# Interface mutations in an antibody Fv against an IDEAL domain-containing protein

The target is an IDEAL domain-containing protein from Bacillales; the sequence shown may be one domain of it. The binder is an antibody Fv with a heavy chain (H:) and a light chain (L:). Numbering runs sequentially along each chain shown and does not follow an antibody numbering scheme.

Target: MEWPNFYSNTYGTNNQQVSGLLSEMLIDEQVRLYRKRTLYQEIDEALAEKDKERFLVLTNELREIMAYEAT

Starting binder: VH: EVQLQQSGTVLARPGTSVKMSCKASGYIFTDYDMHWVKQRPGQGLEWIGSIDPGTGKTNYKQKFKGKAKLTAVTSASTAYMEVNSLTNEDSAVYYCTRTFLGIGLDYWGQGTLVTVSA VL: DIQMTQTTSSLSASLGDRVTIGCRASQDIDEYLNWYQQKPDGAVRLLIYYADLLESGVPSRFSGSGSGTHFSLTISNLEQEDIGTYFCHQTKSLPWTFGSGTKLEIK

Co-folded model of the target and the binder:
């Protein structure tokens, strides 16, 4: 399953655009589940690379998705 | 919001078993692994093991293999631990606690006190 | 098994003080080190994870540092609510292990 270029173009922008994109993803259940799955992979990569700043950003994003699912 | 509610104090005789519960609320139960931790009176914390509530897969510290049994009932959002063949060494407070990807134990139950005496 | 050592079993400090609690691992655990506070009533709470990341809702006067085998927890501007026992915890390898704890009392 391939994601459209929309994520690569938008996700590489400043925090404001990334935050807005995350909000749209939480509304669409299919997009949210896909992002959750990729987050697990990206977190593993950040840990293997010892990239703490990226790890923190990614785990915060995943926690937000999990909190949304609990509502 | 997130809560882990543990079952009440158990007074048990040597040689018997005890099964204690940990009911989760405020989050999706299968999103987080559940861990169990033992604390004897006046002592530190000892990791017992963990369970992935979605798959039922468990990990145990070697000394607790065959001694403790971890289970979970996803429809009830409840994890269980059974400790068999009780001795005085098993008198302790037992905590359930959850983790996210093995990164910190971020919520803890209030503990279940087990006292084993003849 | 990785042994976690907290050589200071108890310490006493005054309100407003800065205290530092140490923790040593018997082998390299990178930054897979957490800190917990246990209140006198037995309640346990996560303070710091991944050596120096502050858990949500924990006051910023708590900070962690270290990597490898030497770690510390610092509490700045000590408050009455900080009474309790502090445990370090490694998650580098199973079985997970805790330090023996450092009990903090307020004069």
């Amino acid at each position: 399953m391939e994601w459209p270029n929309f994520y690569s173009n938008t996700y590489g922008t400043n925090n404001q655009q990334v935050s807005g994109l995350l909000s749209e993803m939480l509304i669409d259940e299919q997009v949210r589940l896909y992002r959750k799955r990729t987050l697990y992979q990206e977190i593993d990569e950040a840990l293997a690379e010892k990239d703490k700043e990226r790890f923190l950003v990614l785990t915060n994003e995943l926690r937000e998705i999990m909190a949304y699912e609990a509502t | 919001e997130v809560q882990l509610q543990q079952s009440g104090t158990v007074l048990a005789r040597p040689g018997t078993s005890v099964k204690m519960s940990c009911k989760a609320s405020g989050y999706i139960f299968t999103d987080y692994d559940m861990h169990w931790v033992k604390q004897r009176p006046g002592q530190g914390l000892e990791w017992i093991g963990s369970i992935d509530p979605g798959t039922g897969k468990t990990n145990y510290k070697q000394k607790f293999k065959g001694k403790a049994k971890l289970t979970a009932v996803t429809s009830a959002s409840t994890a269980y631990m059974e400790v068999n063949s009780l001795t005085n060494e098993d008198s302790a407070v037992y905590y359930c606690t959850r983790t996210f990807l093995g990164i910190g134990l971020d919520y803890w139950g209030q503990g279940t006190l087990v006292t084993v005496s003849a | 098994d990785i042994q976690m050592t907290q050589t200071t079993s108890s310490l006493s400090a005054s309100l407003g003080d800065r205290v530092t609690i140490g923790c040593r691992a018997s082998q390299d655990i990178d930054e897979y080190l957490n800190w917990y506070q246990q209140k006198p009533d037995g309640a346990v709470r996560l303070l710091i994870y991944y050596a120096d990341l502050l858990e949500s809702g924990v006051p910023s006067r708590f900070s962690g540092s270290g990597s490898g085998t030497h770690f510390s927890l610092t509490i700045s501007n000590l408050e009455q609510e900080d009474i309790g026992t502090y445990f370090c915890h490694q998650t580098k390898s199973l079985p997970w292990t805790f330090g023996s704890g450092t009990k903090l009392e307020i004069k």

All structures and binding effects described here are computed, not measured in a laboratory. Each variant is compared with the incumbent, the best design so far.

The site lies mostly on target helices. Its nonpolar surface includes I43, L47, F55, L56, L62 and M66, with Y40 and T59 alongside. Around it sit the basic residues K36, K50, K52 and R63, and the acidic E69. In the starting model, H:F100, H:L101 and H:I103 cover much of the nonpolar surface, and H:Y32 rests against M66. H:D31 forms a salt bridge with K36 but also lies near the like-charged E69, while H:I28 touches E69. On the light chain, L:D30 pairs with K50, and both L:E31 and L:D52 pair with K52. L:Y50 and L:L53 lie over the F55 region, and the backbone of L:Y50 hydrogen-bonds to K52.

**Variant 1.** The mutation is L:T91S, in the third light-chain loop, where the threonine has no lasting contact with the target. The variant outperforms the starting design in silico and becomes the incumbent. S91 makes no lasting contact either. The one recorded gain is distant, with H:I28 now reaching A70, so the contacts do not explain the result.

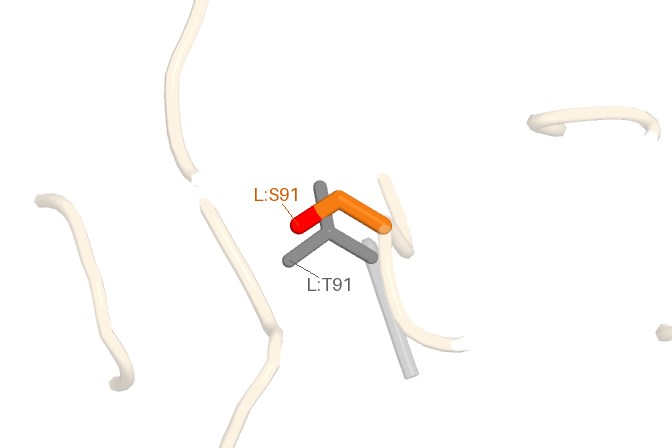
Close-up of L:T91S, with the old side chain in gray and the new one in orange; no target residue (blue elsewhere) is close enough to be drawn. Here and below, any dashes link polar atoms that lie close in one sampled model; the text goes by what most predictions agree on, which may be fewer bonds.

**Variant 2.** L:E31D shortens an acidic side chain that forms a salt bridge with K52. Predicted binding is essentially unchanged, and the incumbent stays. D31 keeps the salt bridge and also packs against K52, as does the neighboring L:D52. A likely reason for the even result is that both residues carry the same negative charge.

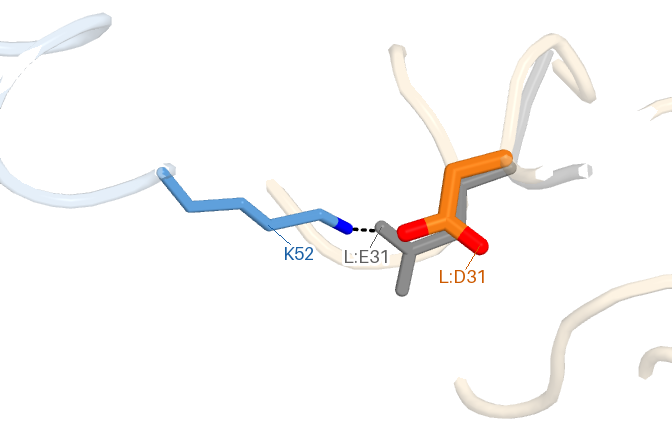
Close-up of L:E31D with target residue K52.

**Variant 3.** Four mutations are combined: H:G26A/L:E31D/L:Y32R/L:D52F. In the incumbent, H:G26 lightly touches A70, L:Y32 lightly touches L47, and L:E31 and L:D52 both form salt bridges with K52. The variant is expected to be a much weaker binder and is not carried forward. The model finds no reliable placement for it, so its new contacts cannot be read. E31D alone is neutral, which turns attention to the other three mutations. Two of them plausibly suit the basic surface poorly, as Y32R adds positive charge and D52F removes negative charge, but their shares are not separated.

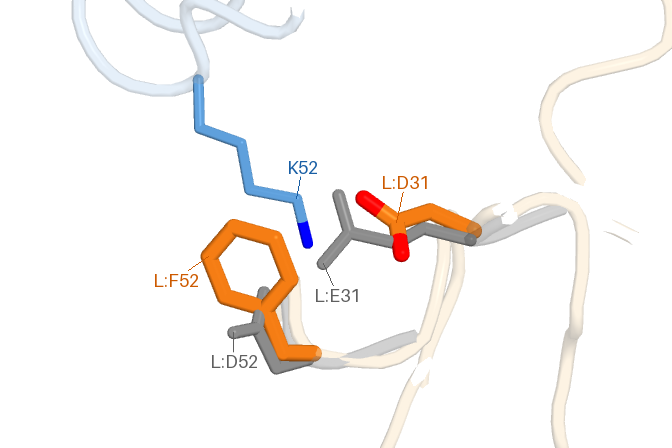
Close-up of L:E31D and L:D52F, laid onto the earlier design's pose, with target residue K52.

**Variant 4.** L:Y49N replaces a framework tyrosine that lightly touches F55, L56 and R63. The mutation is predicted to weaken binding, and the incumbent stays. N49 has no lasting target contact, although H:L101 gains contact with T59 and L62. The smaller, more polar asparagine probably gives up useful contact at the edge of the nonpolar surface.

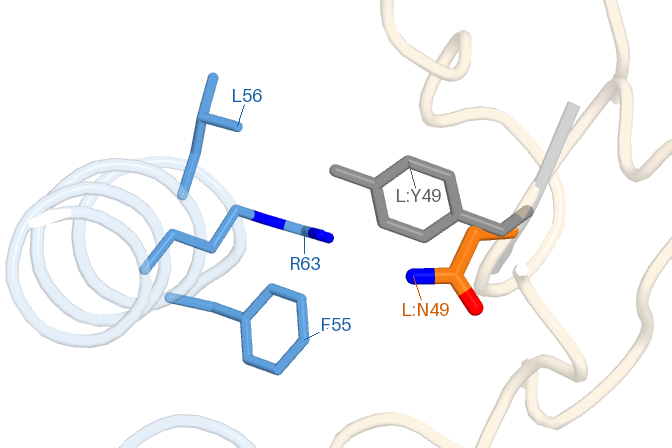
Close-up of L:Y49N with target residues F55, L56 and R63.

**Variant 5.** H:G26A/H:F100Y changes a glycine that lightly touches A70 and a phenylalanine that packs against T59, L62, R63 and M66. The pair underperforms the incumbent in silico and is dropped. A26 keeps the light touch on A70. The Y100 side chain hydrogen-bonds to the backbone of T59 and still meets T59, L62 and R63, but no longer M66. H:L101 gains T59 and L62. Tyrosine's added polarity may suit this nonpolar spot less well, though the two mutations are not tested apart.

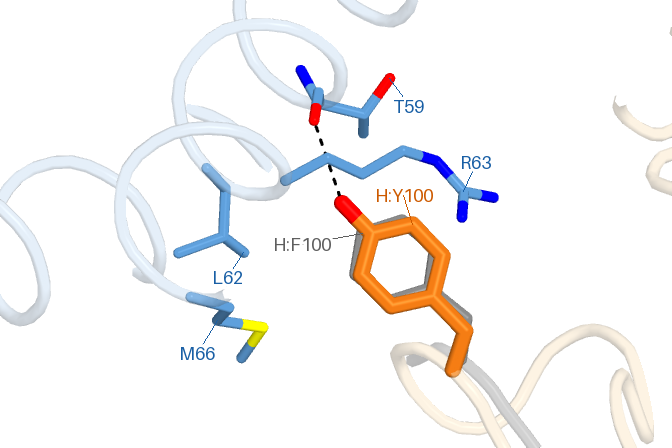
Close-up of H:F100Y with target residues T59, L62, R63 and M66.

**Variant 6.** L:D30Q replaces the aspartate that forms a salt bridge with K50. The mutation is expected to reduce affinity greatly, and the incumbent stays. Q30 has no lasting target contact, the binding pose shifts, and the salt bridge between L:E31 and K52 disappears. Glutamine is neutral, so losing the charge that faces K50 is the likely cause.

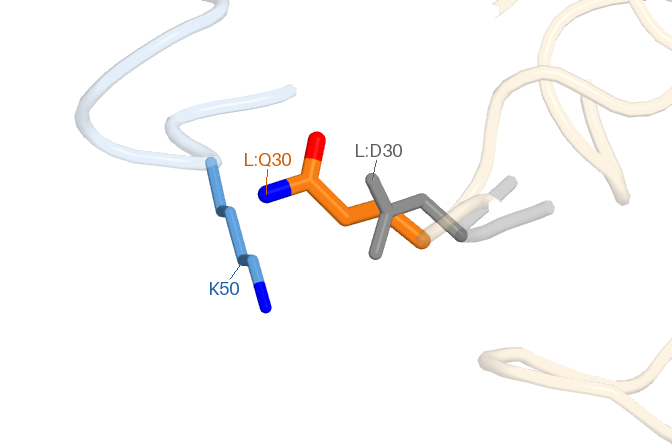
Close-up of L:D30Q with target residue K50.

**Variant 7.** H:G104M/L:E31D pairs a change at a glycine without lasting target contact with a second test of the shorter acid at the K52 salt bridge. The variant is predicted to strengthen binding and becomes the incumbent. M104 lightly touches R63, while D31 keeps its salt bridge and packs against K52. H:L101 gains L62 and L:E55 gains a salt bridge with R63, whereas H:I28 loses A70. Because E31D alone is neutral in this same background, the gain probably depends on the larger side chain at H:104, either by itself or together with D31.

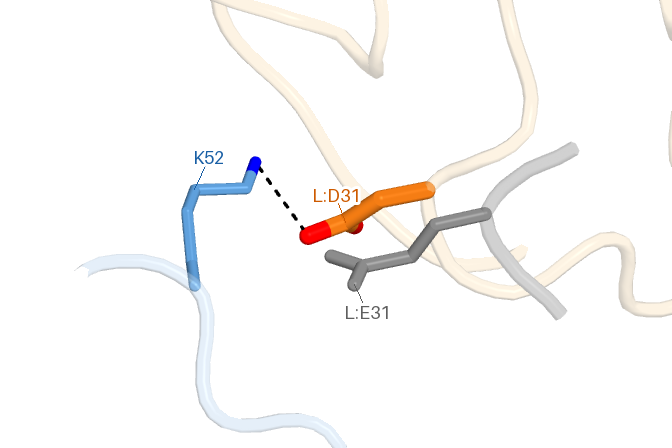
Close-up of L:E31D with target residue K52.

**Variant 8.** Four mutations are combined: H:T99D/H:L101I/L:Y49N/L:K92R. H:L101 packs against Y40, I43 and L62, and L:Y49 lightly touches F55, L56 and R63; H:T99 and L:K92 have no lasting target contact. The variant outperforms the incumbent in silico and replaces it, so all four mutations are carried forward. I101 now packs against F55, and N49 lightly touches F55 and R63. D99 and R92 still lack lasting contacts. Elsewhere, H:I28 regains A70 and H:I103 gains L47. Y49N alone is predicted to be unfavorable in an earlier background, so its effect here is either different or outweighed. The source of the gain is not isolated.

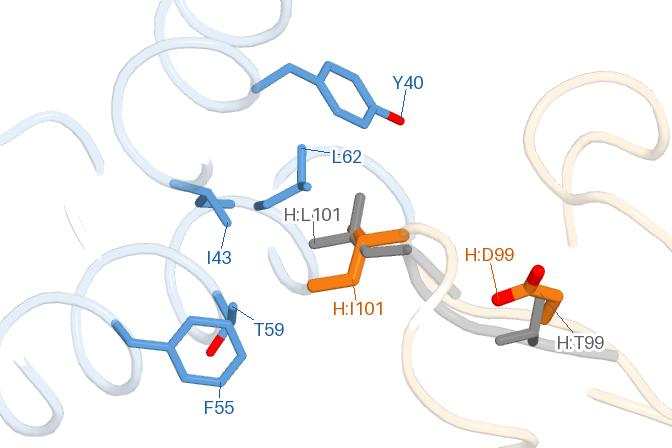
Close-up of H:T99D and H:L101I with target residues Y40, I43, F55, T59 and L62.

**Variant 9.** H:D31K/L:D52Y replaces two acids. H:D31 forms a salt bridge with K36, touches M66 and lies near E69, while L:D52 packs against K52 and forms a salt bridge with it. Predicted binding is far weaker, and the incumbent stays. The backbone of K31 hydrogen-bonds to K50, and Y52 moves to L62 and R63. H:F100 loses M66, and the backbone hydrogen bond from L:Y50 to K52 is gone. Both mutations remove negative charge from a lysine-rich surface, which likely contributes.

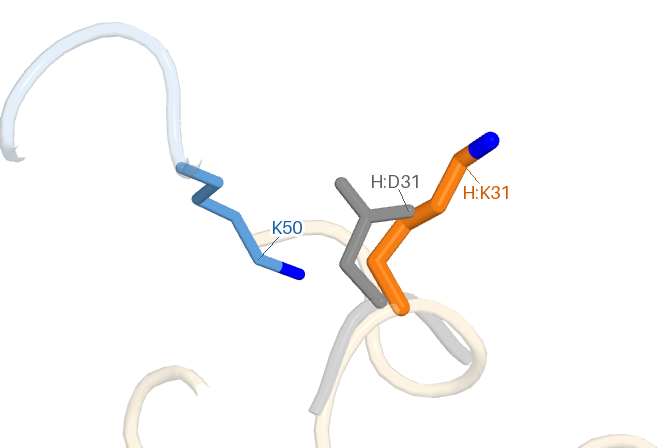
Close-up of H:D31K, with the old binder laid onto the new pose and target residue K50.

**Variant 10.** L:D52Y is now tested alone, against the same packing and salt bridge at K52. It is expected to be a much weaker binder than the incumbent, which is retained. The Y52 side chain hydrogen-bonds to the backbone of T59 and packs against L62 and R63, in a different binding pose. These new contacts apparently do not make up for the lost acid at K52. This one mutation is enough for a large predicted loss, so the share of H:D31K in the preceding variant remains unknown.

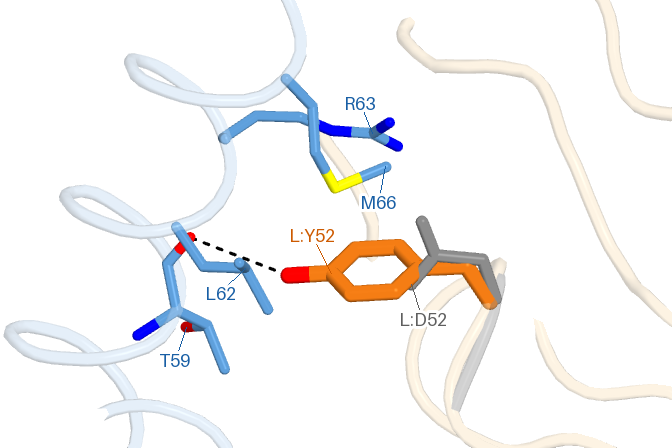
Close-up of L:D52Y, with the old binder laid onto the new pose and target residues T59, L62, R63 and M66.

**Variant 11.** The mutations are H:Y32G/H:I101H/L:D31E/L:Y50S. H:Y32 packs against M66 and H:I101 against F55. L:D31 packs against K52 and forms a salt bridge with it, and L:Y50 covers L47, K52 and F55 while its backbone hydrogen-bonds to K52. The combination underperforms the incumbent by a wide margin in silico and is rejected. G32 has no lasting contact, and S50 keeps only the backbone hydrogen bond. H101 meets Y40 and I43 and hydrogen-bonds to D44, while E31 keeps the salt bridge. H:I28 loses A70, L:Y32 loses L47, and H:R98 comes near the like-charged R63. Removing two large aromatic side chains is a plausible cause, but no single mutation can be blamed.

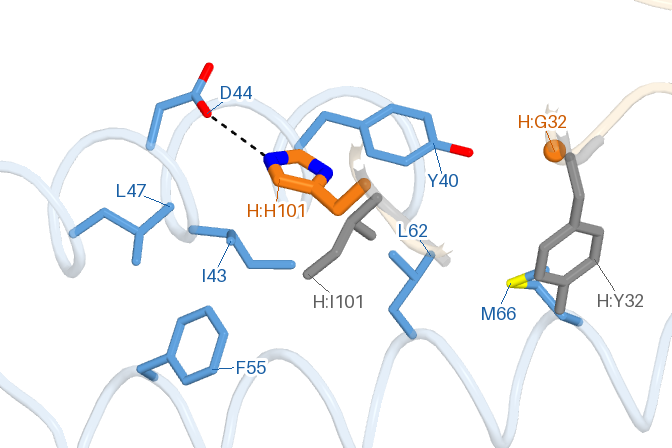
Close-up of H:Y32G and H:I101H with target residues Y40, I43, D44, L47, F55, L62 and M66.

**Variant 12.** H:D99P/H:I101L changes an aspartate without lasting target contact and the isoleucine that packs against F55. The variant is predicted to weaken binding, so the incumbent stays. P99 remains without lasting contact, while L101 reaches Y40, I43, F55 and T59. H:F100 loses M66 and L:Y32 loses L47. The wider reach of L101 does not explain the decline; proline's rigidity may disturb the loop, but the pair is not separated.

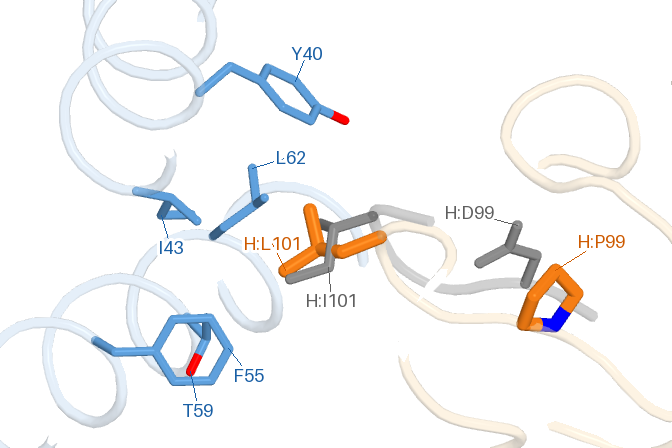
Close-up of H:D99P and H:I101L with target residues Y40, I43, F55, T59 and L62.

**Variant 13.** H:D31L/H:F100L alters the aspartate that pairs with K36, touches M66 and lies near E69, along with the phenylalanine that packs against T59, L62, R63 and M66. Predicted binding is much weaker, and the incumbent is kept. L31 retains only M66, and L100 retains all but M66. H:I101 gains I43 and H:M104 gains F55, but L:Y32 loses L47 and H:R98 comes near R63. Leucine cannot replace the charge facing K36, a likely part of the loss, though F100L may contribute too.

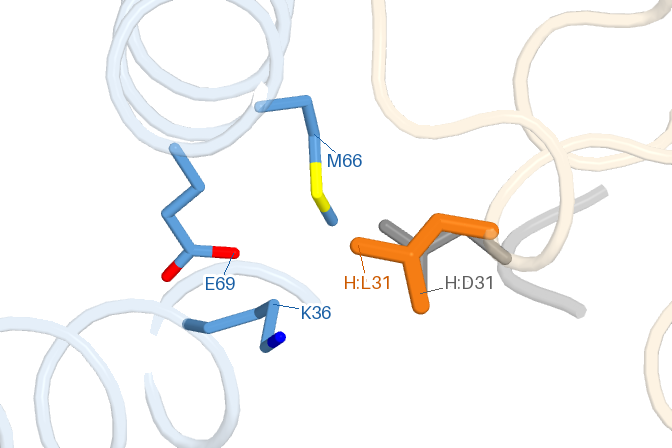
Close-up of H:D31L with target residues K36, M66 and E69.

**Variant 14.** H:I28P/H:Y32L changes an isoleucine that packs against E69 and A70 and a tyrosine that packs against M66. The pair is expected to reduce affinity and is not adopted. P28 shifts to M66, and L32 still packs there. H:I101 trades F55 for Y40 and I43, H:F100 loses M66, L:L53 loses L56, and H:R98 comes near R63. Loss of the aromatic ring at H:32 may matter, but the two mutations cannot be told apart.

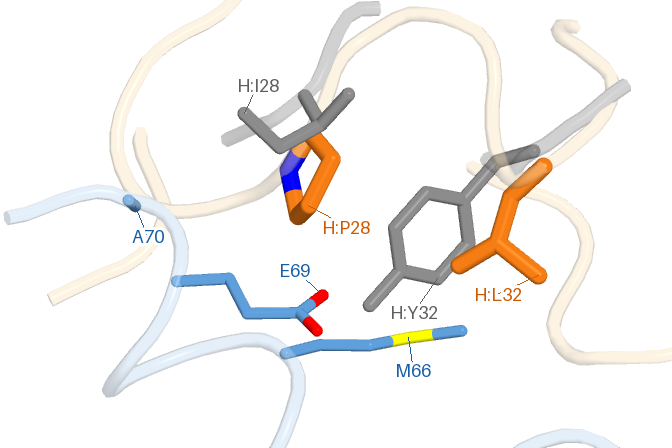
Close-up of H:I28P and H:Y32L with target residues M66, E69 and A70.

**Variant 15.** H:Y32W/L:D31N changes the tyrosine against M66 and the aspartate that packs against K52 and forms a salt bridge with it. The variant is predicted to bind far more weakly than the incumbent, which stays. W32 still packs against M66, and N31 still packs against K52 but without the salt bridge. H:F100 loses M66, and the L:Y50 backbone hydrogen bond to K52 is lost. Asparagine's lack of charge is a probable contributor; the effect of the larger tryptophan is unresolved.

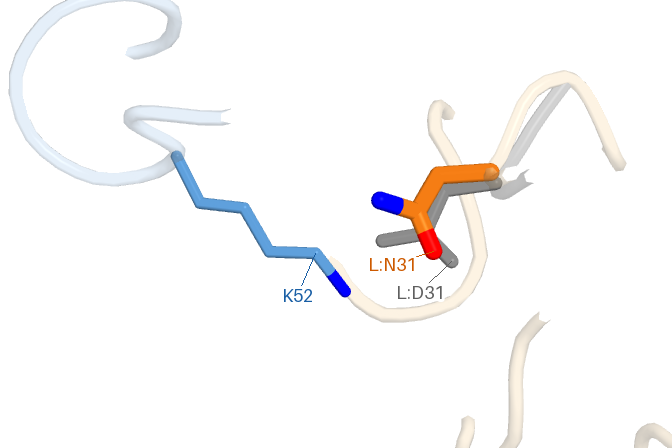
Close-up of L:D31N with target residue K52.

**Variant 16.** H:I101E/L:L53F changes the isoleucine against F55 and a leucine that packs against F55 and L56. The pair underperforms the incumbent strongly in silico and is discarded. E101 packs against Y40 and L62, while F53 keeps F55 and L56 and adds K52. H:F100 loses M66, and L:D52 no longer packs against K52. A charged glutamate probably fits this largely nonpolar area poorly, although L53F is not cleared of blame.

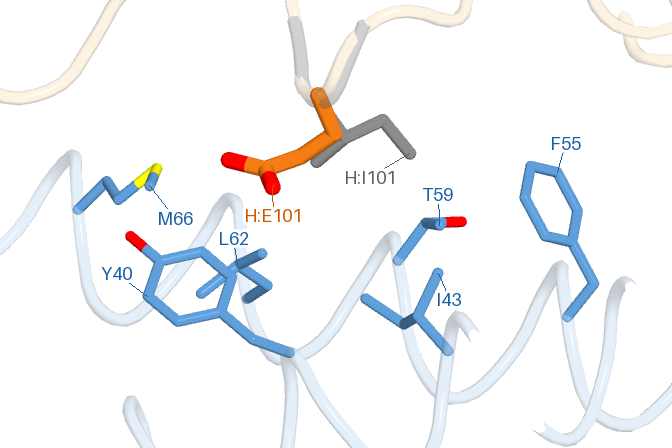
Close-up of H:I101E with target residues Y40, I43, F55, T59, L62 and M66.

The best design overall is therefore the one adopted at variant 8. It carries H:T99D/H:L101I/H:G104M and L:E31D/L:Y49N/L:T91S/L:K92R, and is predicted to bind far more strongly than the starting design.

Final binder: VH: EVQLQQSGTVLARPGTSVKMSCKASGYIFTDYDMHWVKQRPGQGLEWIGSIDPGTGKTNYKQKFKGKAKLTAVTSASTAYMEVNSLTNEDSAVYYCTRDFIGIMLDYWGQGTLVTVSA VL: DIQMTQTTSSLSASLGDRVTIGCRASQDIDDYLNWYQQKPDGAVRLLINYADLLESGVPSRFSGSGSGTHFSLTISNLEQEDIGTYFCHQSRSLPWTFGSGTKLEIK

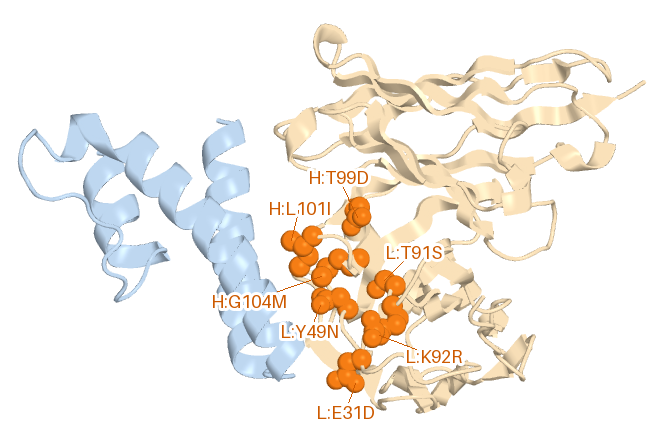
The whole final complex, with the target in pale blue, the binder in pale orange and the side chains that differ from the start as orange spheres.

**What this target wants from a binder.** The predictions favor acidic side chains facing the target's lysines. The clearest evidence is on the light chain, where D30 faces K50 and D52 faces K52: neutral replacements at either position, tested alone, bring large predicted losses. At L:31, aspartate and glutamate perform alike when exchanged alone, while asparagine appears only in a much weaker pair. H:D31, facing K36, also looks worth keeping, since lysine and leucine both occur in much weaker pairs, but neither is tested alone.

The nonpolar surface favors large, mostly nonpolar side chains. Phenylalanine at H:100 reaches T59, L62, R63 and M66; the tyrosine and leucine variants both lose M66 and are predicted to be weaker, each alongside a second mutation. At H:101, isoleucine belongs to the best design, and leucine also serves in earlier incumbents; histidine and glutamate appear only in much weaker combinations. Tyrosine at H:32 is the safest choice on present evidence, because glycine, leucine and tryptophan all occur in weaker combinations. L:Y50 and L:L53 cover the F55 region, but their replacements are likewise tested only in company.

Some gains remain unexplained by contacts, notably L:T91S, and L:Y49N appears to depend on its background. The main things to avoid are neutralizing the acids that face K50 and K52, adding positive charge near the lysines, and placing a charged side chain at H:101. The last two warnings rest on combined mutations and remain tentative.